The target is ubiquitin-like small modifier protein 1 from Candidatus Binatus sp., with the sequence: MSIAMVFHLPSALRRFAGDNEVVEMGLALDVRMTISDAFVMLGGDYPAIRQRVLDDQNNIRRHVNVFVNGENVRFMQGGQTQVSNDSEVWIYPALSGG

The binder is a nanobody, which starts as: QVQLVESGGGLVQAGGTLKLSCAASGSISRIYYMAWYRQAPGKQRELVASILISGRIEYADSVKGRFTISKDNAENTLYLRMNSLKPEDTAVYYCKADQQRGRSSTEYWGQGTQVTVSS

The predicted pose of the binder on its target:
């Protein structure tokens, strides 16, 4: 049994993941990556989600907020924030109208 | 299932160059991490170089500047170009791939290729 990263999707993104509120992504036990790497990996199954979160340089888009384990990555290392196979990720628009 | 087949090992004099290949075949979708490991006699297997699906590359300190990892996505083949080889690089070199399978991840290993560097 492996532990998986959990992505909690805002309503605007659920249509790209079969209307699921949550997407899980399994990693090897010792693999570490940045949150930007994780979204690139997620884009293998969910290209539209990646496209809406990352720009073409793999930076998190200005209007998107990403929380890892309850903290907004903009106040950490941004897209370079480390994640692991037990991280919980929340995705929100930057403005409340999103 | 994923099959990994290494090739390109051999005997080379110190200062020489070798290029290792690792061909991946089978159900190869969703491979997100590929790497070269090596194991010298009496030592633990150690990471040499790795590449993530994002393109992020890492090298062991002992090989930086001498070894280059690359991947040909069209051929699903991982390469390791080894320049300025030293006797301490002598080891069996293994290819590893990690594949995401939904909520889990599966690792695959090749059988290895011997690299021997003579002084």
């Amino acid at each position: 049994m492996s532990i998986a990263m959990v992505f909690h999707l805002p309503s605007a993104l659920r249509r790209f993941a079969g209307d699921n509120e949550v997407v899980e992504m399994g990693l090897a036990l010792d693999v570490r990556m940045t949150i930007s790497d994780a979204f690139v990996m997620l884009g293998g199954d969910y290209p539209a989600i990646r496209q809406r979160v990352l720009d073409d340089q793999n930076n998190i888009r200005r209007h998107v907020n990403v929380f890892v384990n309850g903290e907004n990555v903009r106040f950490m290392q941004g897209g370079q924030t480390q994640v692991s196979n037990d991280s919980e990720v929340w995705i929100y628009p930057a403005l409340s109208g999103g | 299932q994923v099959q990994l087949v290494e090739s390109g090992g051999g005997l080379v004099q110190a200062g020489g160059t070798l290029k290792l290949s690792c061909a991946a075949s089978g159900s190869i979708s969703r491979i997100y991490y590929m790497a070269w490991y090596r194991q010298a006699p009496g030592k633990q297997r150690e990471l040499v170089a790795s590449i993530l699906i994002s393109g992020r590359i890492e090298y062991a300190d002992s090989v930086k500047g001498r070894f280059t990892i690359s991947k040909d996505n069209a051929e699903n083949t991982l390469y390791l170009r080894m320049n300025s080889l030293k006797p301490e690089d002598t080891a069996v070199y293994y290819c590893k791939a990690d594949q995401q399978r939904g909520r889990s991840s599966t690792e695959y290993w090749g059988q290895g290729t011997q690299v021997t560097v003579s002084s």

Residues are numbered sequentially along each chain, not by an antibody scheme. The site spans a strand bearing the target's Glu24 and Met25, a loop from Gly26 to Thr34, and a helix presenting Asp37, Val40, Met41 and Asp45. The nanobody's CDR1 and CDR2 meet the loop and helix, while CDR3 reaches toward the strand. All structures and binding outcomes here are computational predictions, with no assay behind them. Each candidate is made from the working design, the best so far, and compared with it.

The first candidate carries Q100K in CDR3, and its predicted hold on the target is looser. Like glutamine, lysine rests against the target's Met25 and Met41, and it adds a salt bridge to Asp45. Meanwhile, the backbone hydrogen bond to the target's Gly26 passes from the binder's Gly102 to Arg103. The new charge pair may not repay this rearrangement, and Gln100 stays.

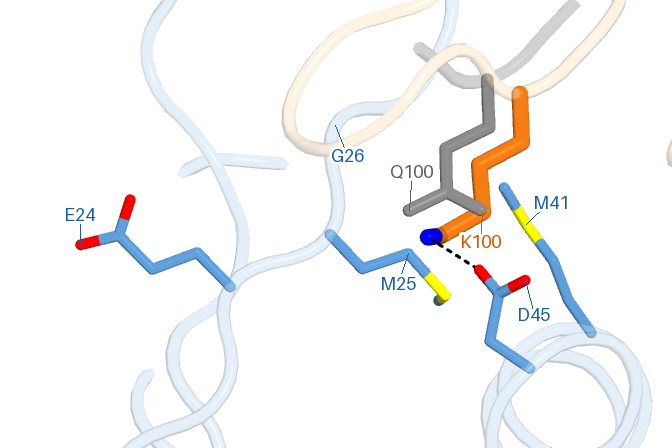
Q100K near the target's Met25, Met41 and Asp45, with the old side chain gray, the new one orange and target residues blue. Throughout, dashed lines are the polar contacts of just the one model drawn; the discussion ignores those that don't recur across predictions.

With Q100N, the modelled interaction benefits. Asparagine gives up the target's Met25, keeps Met41 and hydrogen-bonds to the backbone of Gly26. The shorter amide appears better placed to reach the main chain, and Asn100 enters the working design.

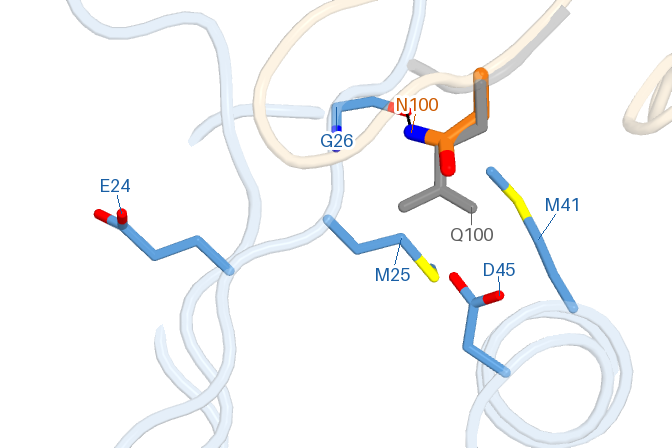
Q100N with the target's Met25, Gly26 and Met41.

Swapping in S54P in CDR2 is predicted to leave a much weaker binder. Serine hydrogen-bonds to the target's Asp37 and lies against Val40. Proline merely touches Asp37, and the binder's Ile53 loses the target's Met41. The missing hydroxyl and constrained backbone probably both matter, and serine is kept.

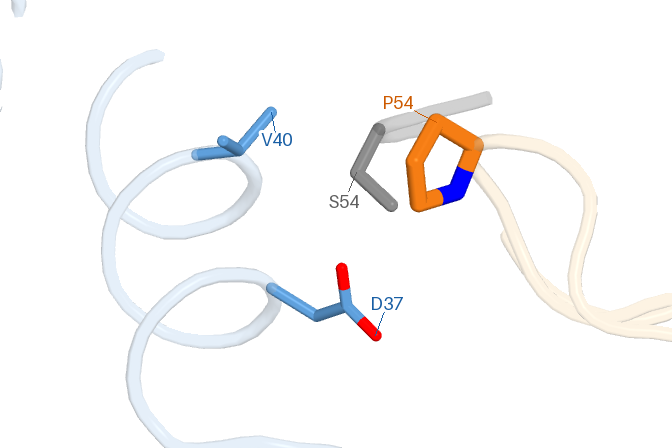
S54P beside the target's Asp37 and Val40.

R30T in CDR1 is expected to leave binding about as it is. Arginine forms a salt bridge with the target's Asp45, which threonine scarcely reaches. The bridge seems to contribute little, and the working design is unchanged.

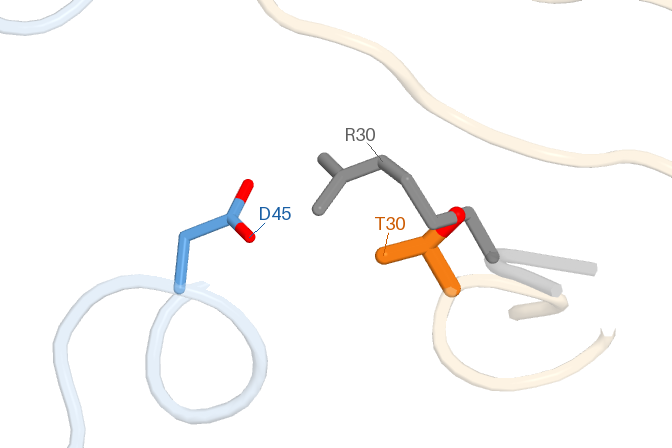
R30T and the target's Asp45.

The next candidate combines S54Y with S104I, and its computed hold is looser. Tyr54 adds contact with the target's Met41, including a hydrogen bond to its backbone, but loses the bond to Asp37. In CDR3, Ile104 only grazes the target's Gly26, as serine does. The lost bond is a plausible cause, though the replacements are not separated, and neither is kept.

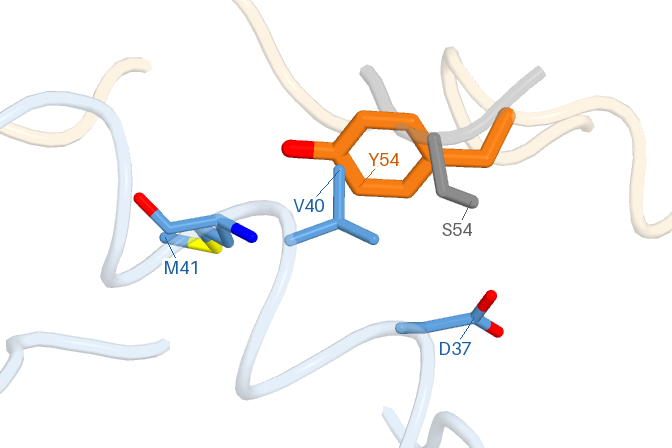
S54Y with the target's Asp37, Val40 and Met41.

The predicted interaction suffers greatly with S105G in CDR3. Serine sits against the target's Leu27, whereas glycine only brushes that stretch of loop. Glycine removes a small packing surface and may also make CDR3 more flexible. Ser105 remains.

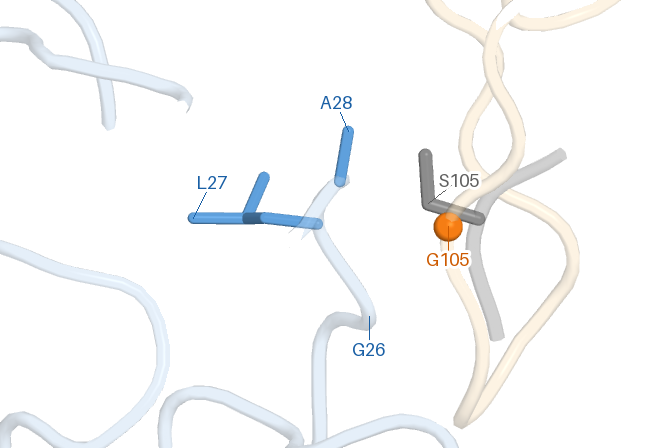
S105G beside the target's Gly26, Leu27 and Ala28.

Introducing S54E and N100K together gives a far weaker binder by prediction. No reliable bound arrangement emerges, so new contacts cannot be read. Glutamate would put a negative charge beside the target's Asp37, and lysine would remove the amide that bonds to Gly26. Either could be responsible, and both are discarded.

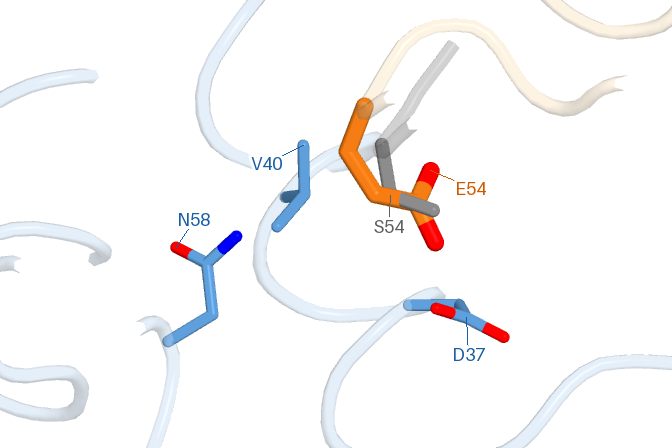
S54E, laid onto the earlier design's pose, near the target's Asp37, Val40 and Asn58.

S54G is expected to weaken binding sharply. Glycine loses serine's hydrogen bond to the target's Asp37 and its contact with Val40, although the binder's Ile53 now reaches Val40. Smallness alone appears insufficient, and Ser54 is retained.

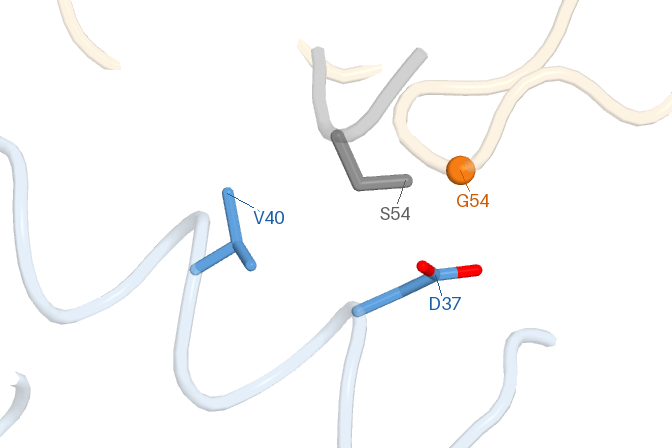
S54G with the target's Asp37 and Val40.

For Y33A in CDR1, the predicted hold is tighter. Alanine still touches the target's Val31, as tyrosine does, and the binder's Glu58 gains contact with the target's Arg32. Removing the ring may let the surfaces settle together, though the contacts only hint at this. Ala33 joins the working design.

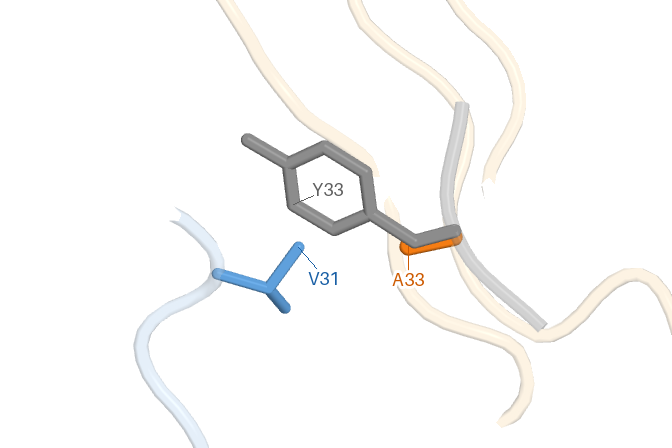
Y33A next to the target's Val31.

The computed interaction suffers badly with S54T. Threonine preserves serine's hydrogen bond to the target's Asp37 and its contact with Val40. However, the binder's Tyr32, Ile53 and Arg56 lose packing against the target's Leu27, Met41 and Asp37, respectively, while Ile53 gains Val40. The extra methyl group seems to displace its neighbours, so a hydroxyl is not enough either. Serine stays.

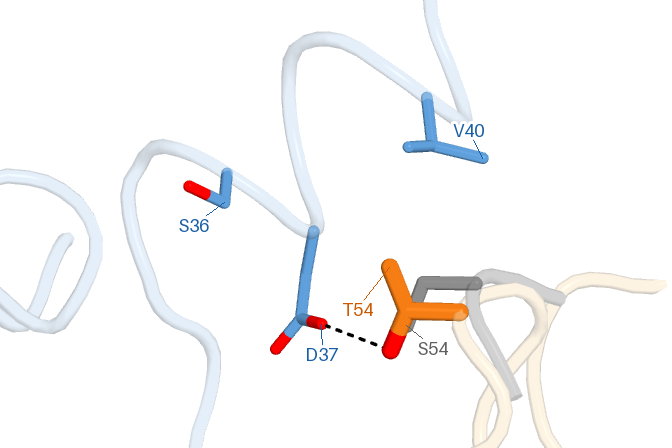
S54T with the target's Ser36, Asp37 and Val40.

Swapping in S104L should leave a roughly equal binder, according to the prediction. Both side chains hardly meet the target's Gly26, so the added hydrophobic surface probably finds nothing to cover. The replacement is not adopted.

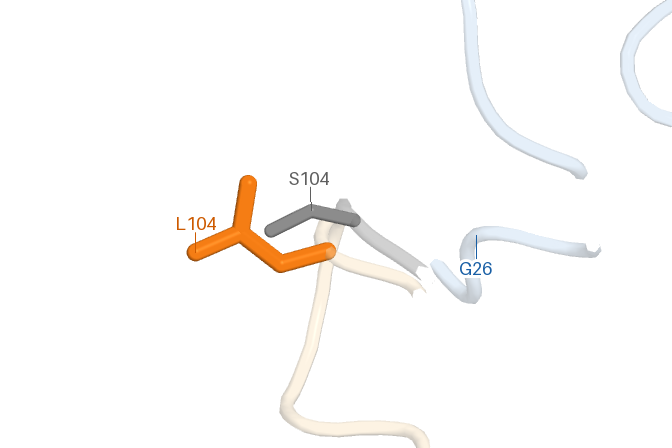
S104L near the target's Gly26.

Together, L52Y in CDR2 and D98Y in CDR3 are expected to improve binding. Tyr52 keeps leucine's contacts with the target's Val31, Met33 and Asp37, and adds Arg32, hydrogen-bonding to its backbone. Asp98 touches the target's Ala28 but lies close to the like-charged Asp30. Tyr98 instead hydrogen-bonds to Asp30 and covers Ala28 and Val31. Elsewhere, the binder's Ser54 gains a backbone hydrogen bond to the target's Asn58, and Glu107 reaches the target's Ala28, while Ala33 and Arg56 of the binder lose some packing. This candidate alone cannot divide the credit, and both tyrosines are carried forward.

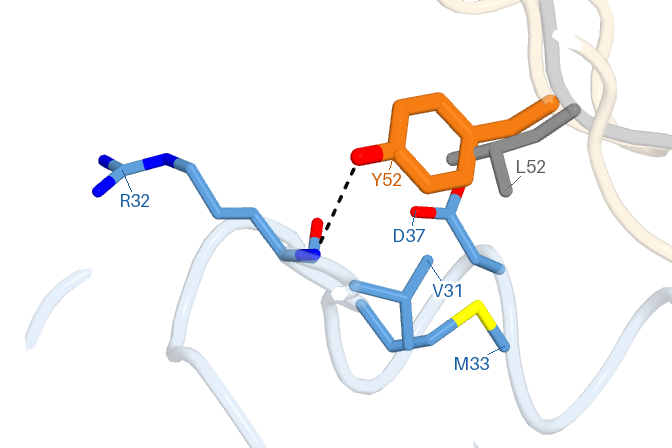
L52Y with the target's Val31, Arg32, Met33 and Asp37.

The reversion Y98D makes the modelled hold much looser. Aspartate loses the hydrogen bond to the target's Asp30 and only skims Ala28 and Val31, while the binder's Glu107 loses Ala28 too. Because Tyr52 is still present, this isolates a large contribution from Tyr98, which is kept. Its ring and hydroxyl presumably suit a patch that is partly nonpolar and partly acidic.

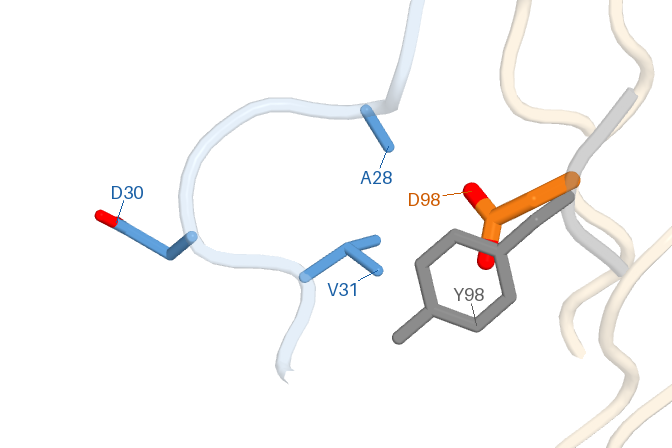
Y98D with the target's Ala28, Asp30 and Val31.

With I53V in CDR2, the predicted interaction is essentially unaffected. Both residues lie against the target's Val40 and Met41, suggesting that either branched hydrophobic side chain serves. The working design keeps Ile53.

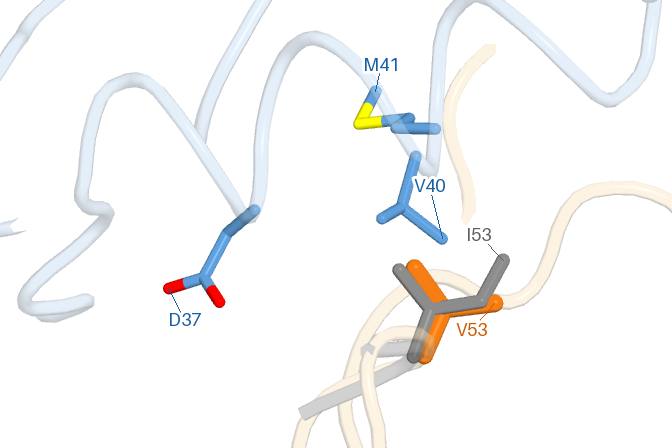
I53V beside the target's Asp37, Val40 and Met41.

Introducing A33P and R103Y together leaves a far weaker predicted binder, with no dependable placement on the target. Ala33 has little contact to lose, but proline could distort CDR1. Tyrosine cannot reproduce the salt bridge to the target's Glu24 made by Arg103, which also rests against Ile3 and Ala4. The effects cannot be separated, and neither replacement is kept.

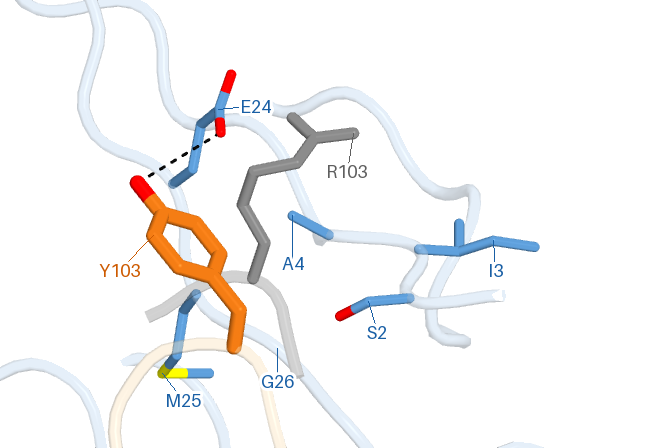
R103Y near the target's Ile3, Ala4 and Glu24.

Y52W is expected to weaken binding greatly. Tryptophan reaches the target's Met41 but loses Arg32 and the hydrogen bond to its backbone. The binder's Tyr32 also parts from the target's Val31, and Ser54 loses packing against the target's Asp37 and its bond to Asn58. The larger ring appears to unsettle the surrounding interface, so Tyr52 remains.

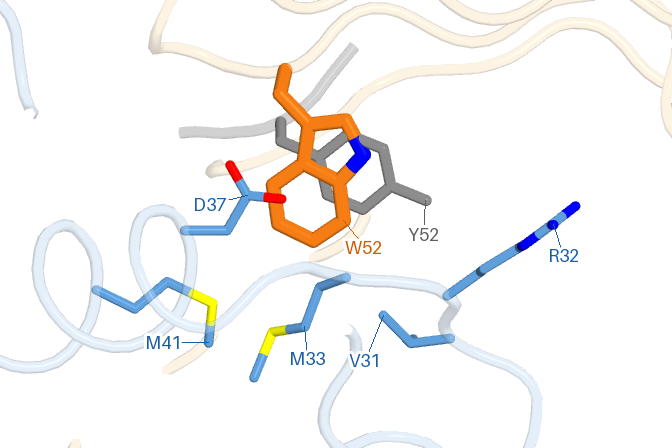
Y52W with the target's Val31, Arg32, Met33, Asp37 and Met41.

For E107K in CDR3, the computed hold is neither clearly tighter nor looser. Lysine keeps contact with the target's Ala28 and replaces a like-charge approach to Asp30 with a salt bridge. However, the binder's framework Tyr37 loses its hydrogen bond to that aspartate. The gain and loss may cancel, and Glu107 stays.

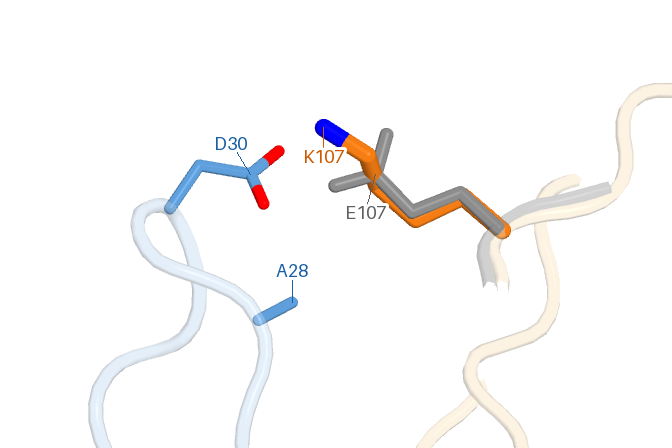
E107K with the target's Ala28 and Asp30.

The best design overall carries Y33A, L52Y, D98Y and Q100N. It is predicted to bind far better than the starting nanobody, with a confidently modelled interface, and its sequence is: QVQLVESGGGLVQAGGTLKLSCAASGSISRIYAMAWYRQAPGKQRELVASIYISGRIEYADSVKGRFTISKDNAENTLYLRMNSLKPEDTAVYYCKAYQNRGRSSTEYWGQGTQVTVSS

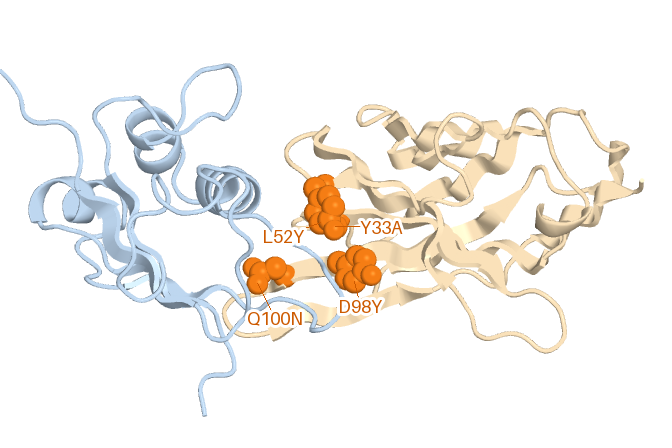
The final complex, with the target pale blue, the binder pale orange and side chains that differ from the start as orange spheres.

For this target, the predictions favor a binder that covers the loop with aromatic rings and makes well-placed hydrogen bonds, several to the backbone. The binder's Tyr98 engages the target's Ala28, Asp30 and Val31, while Tyr52 bonds to the target's Arg32 backbone. The binder's Tyr32, never replaced, spans the target's Leu27, Val31, Met33 and Met41. Against the helix, the binder does best with serine at position 54, whose small size and hydroxyl appear to suit the target's Asp37, and with isoleucine or valine at 53. Asparagine is preferred at binder position 100, alanine over tyrosine at 33, and serine over glycine at 105.

The predictions argue against every replacement tried for the binder's Ser54, though tyrosine and glutamate appear only in pairs, and against tryptophan at 52, aspartate at 98, lysine at 100 and the A33P and R103Y combination. Binder positions 30, 104 and 107 tolerate the single replacements tried. Although the site is acidic, neither added salt bridge improves predicted binding, so close fit appears to matter more than extra positive charge.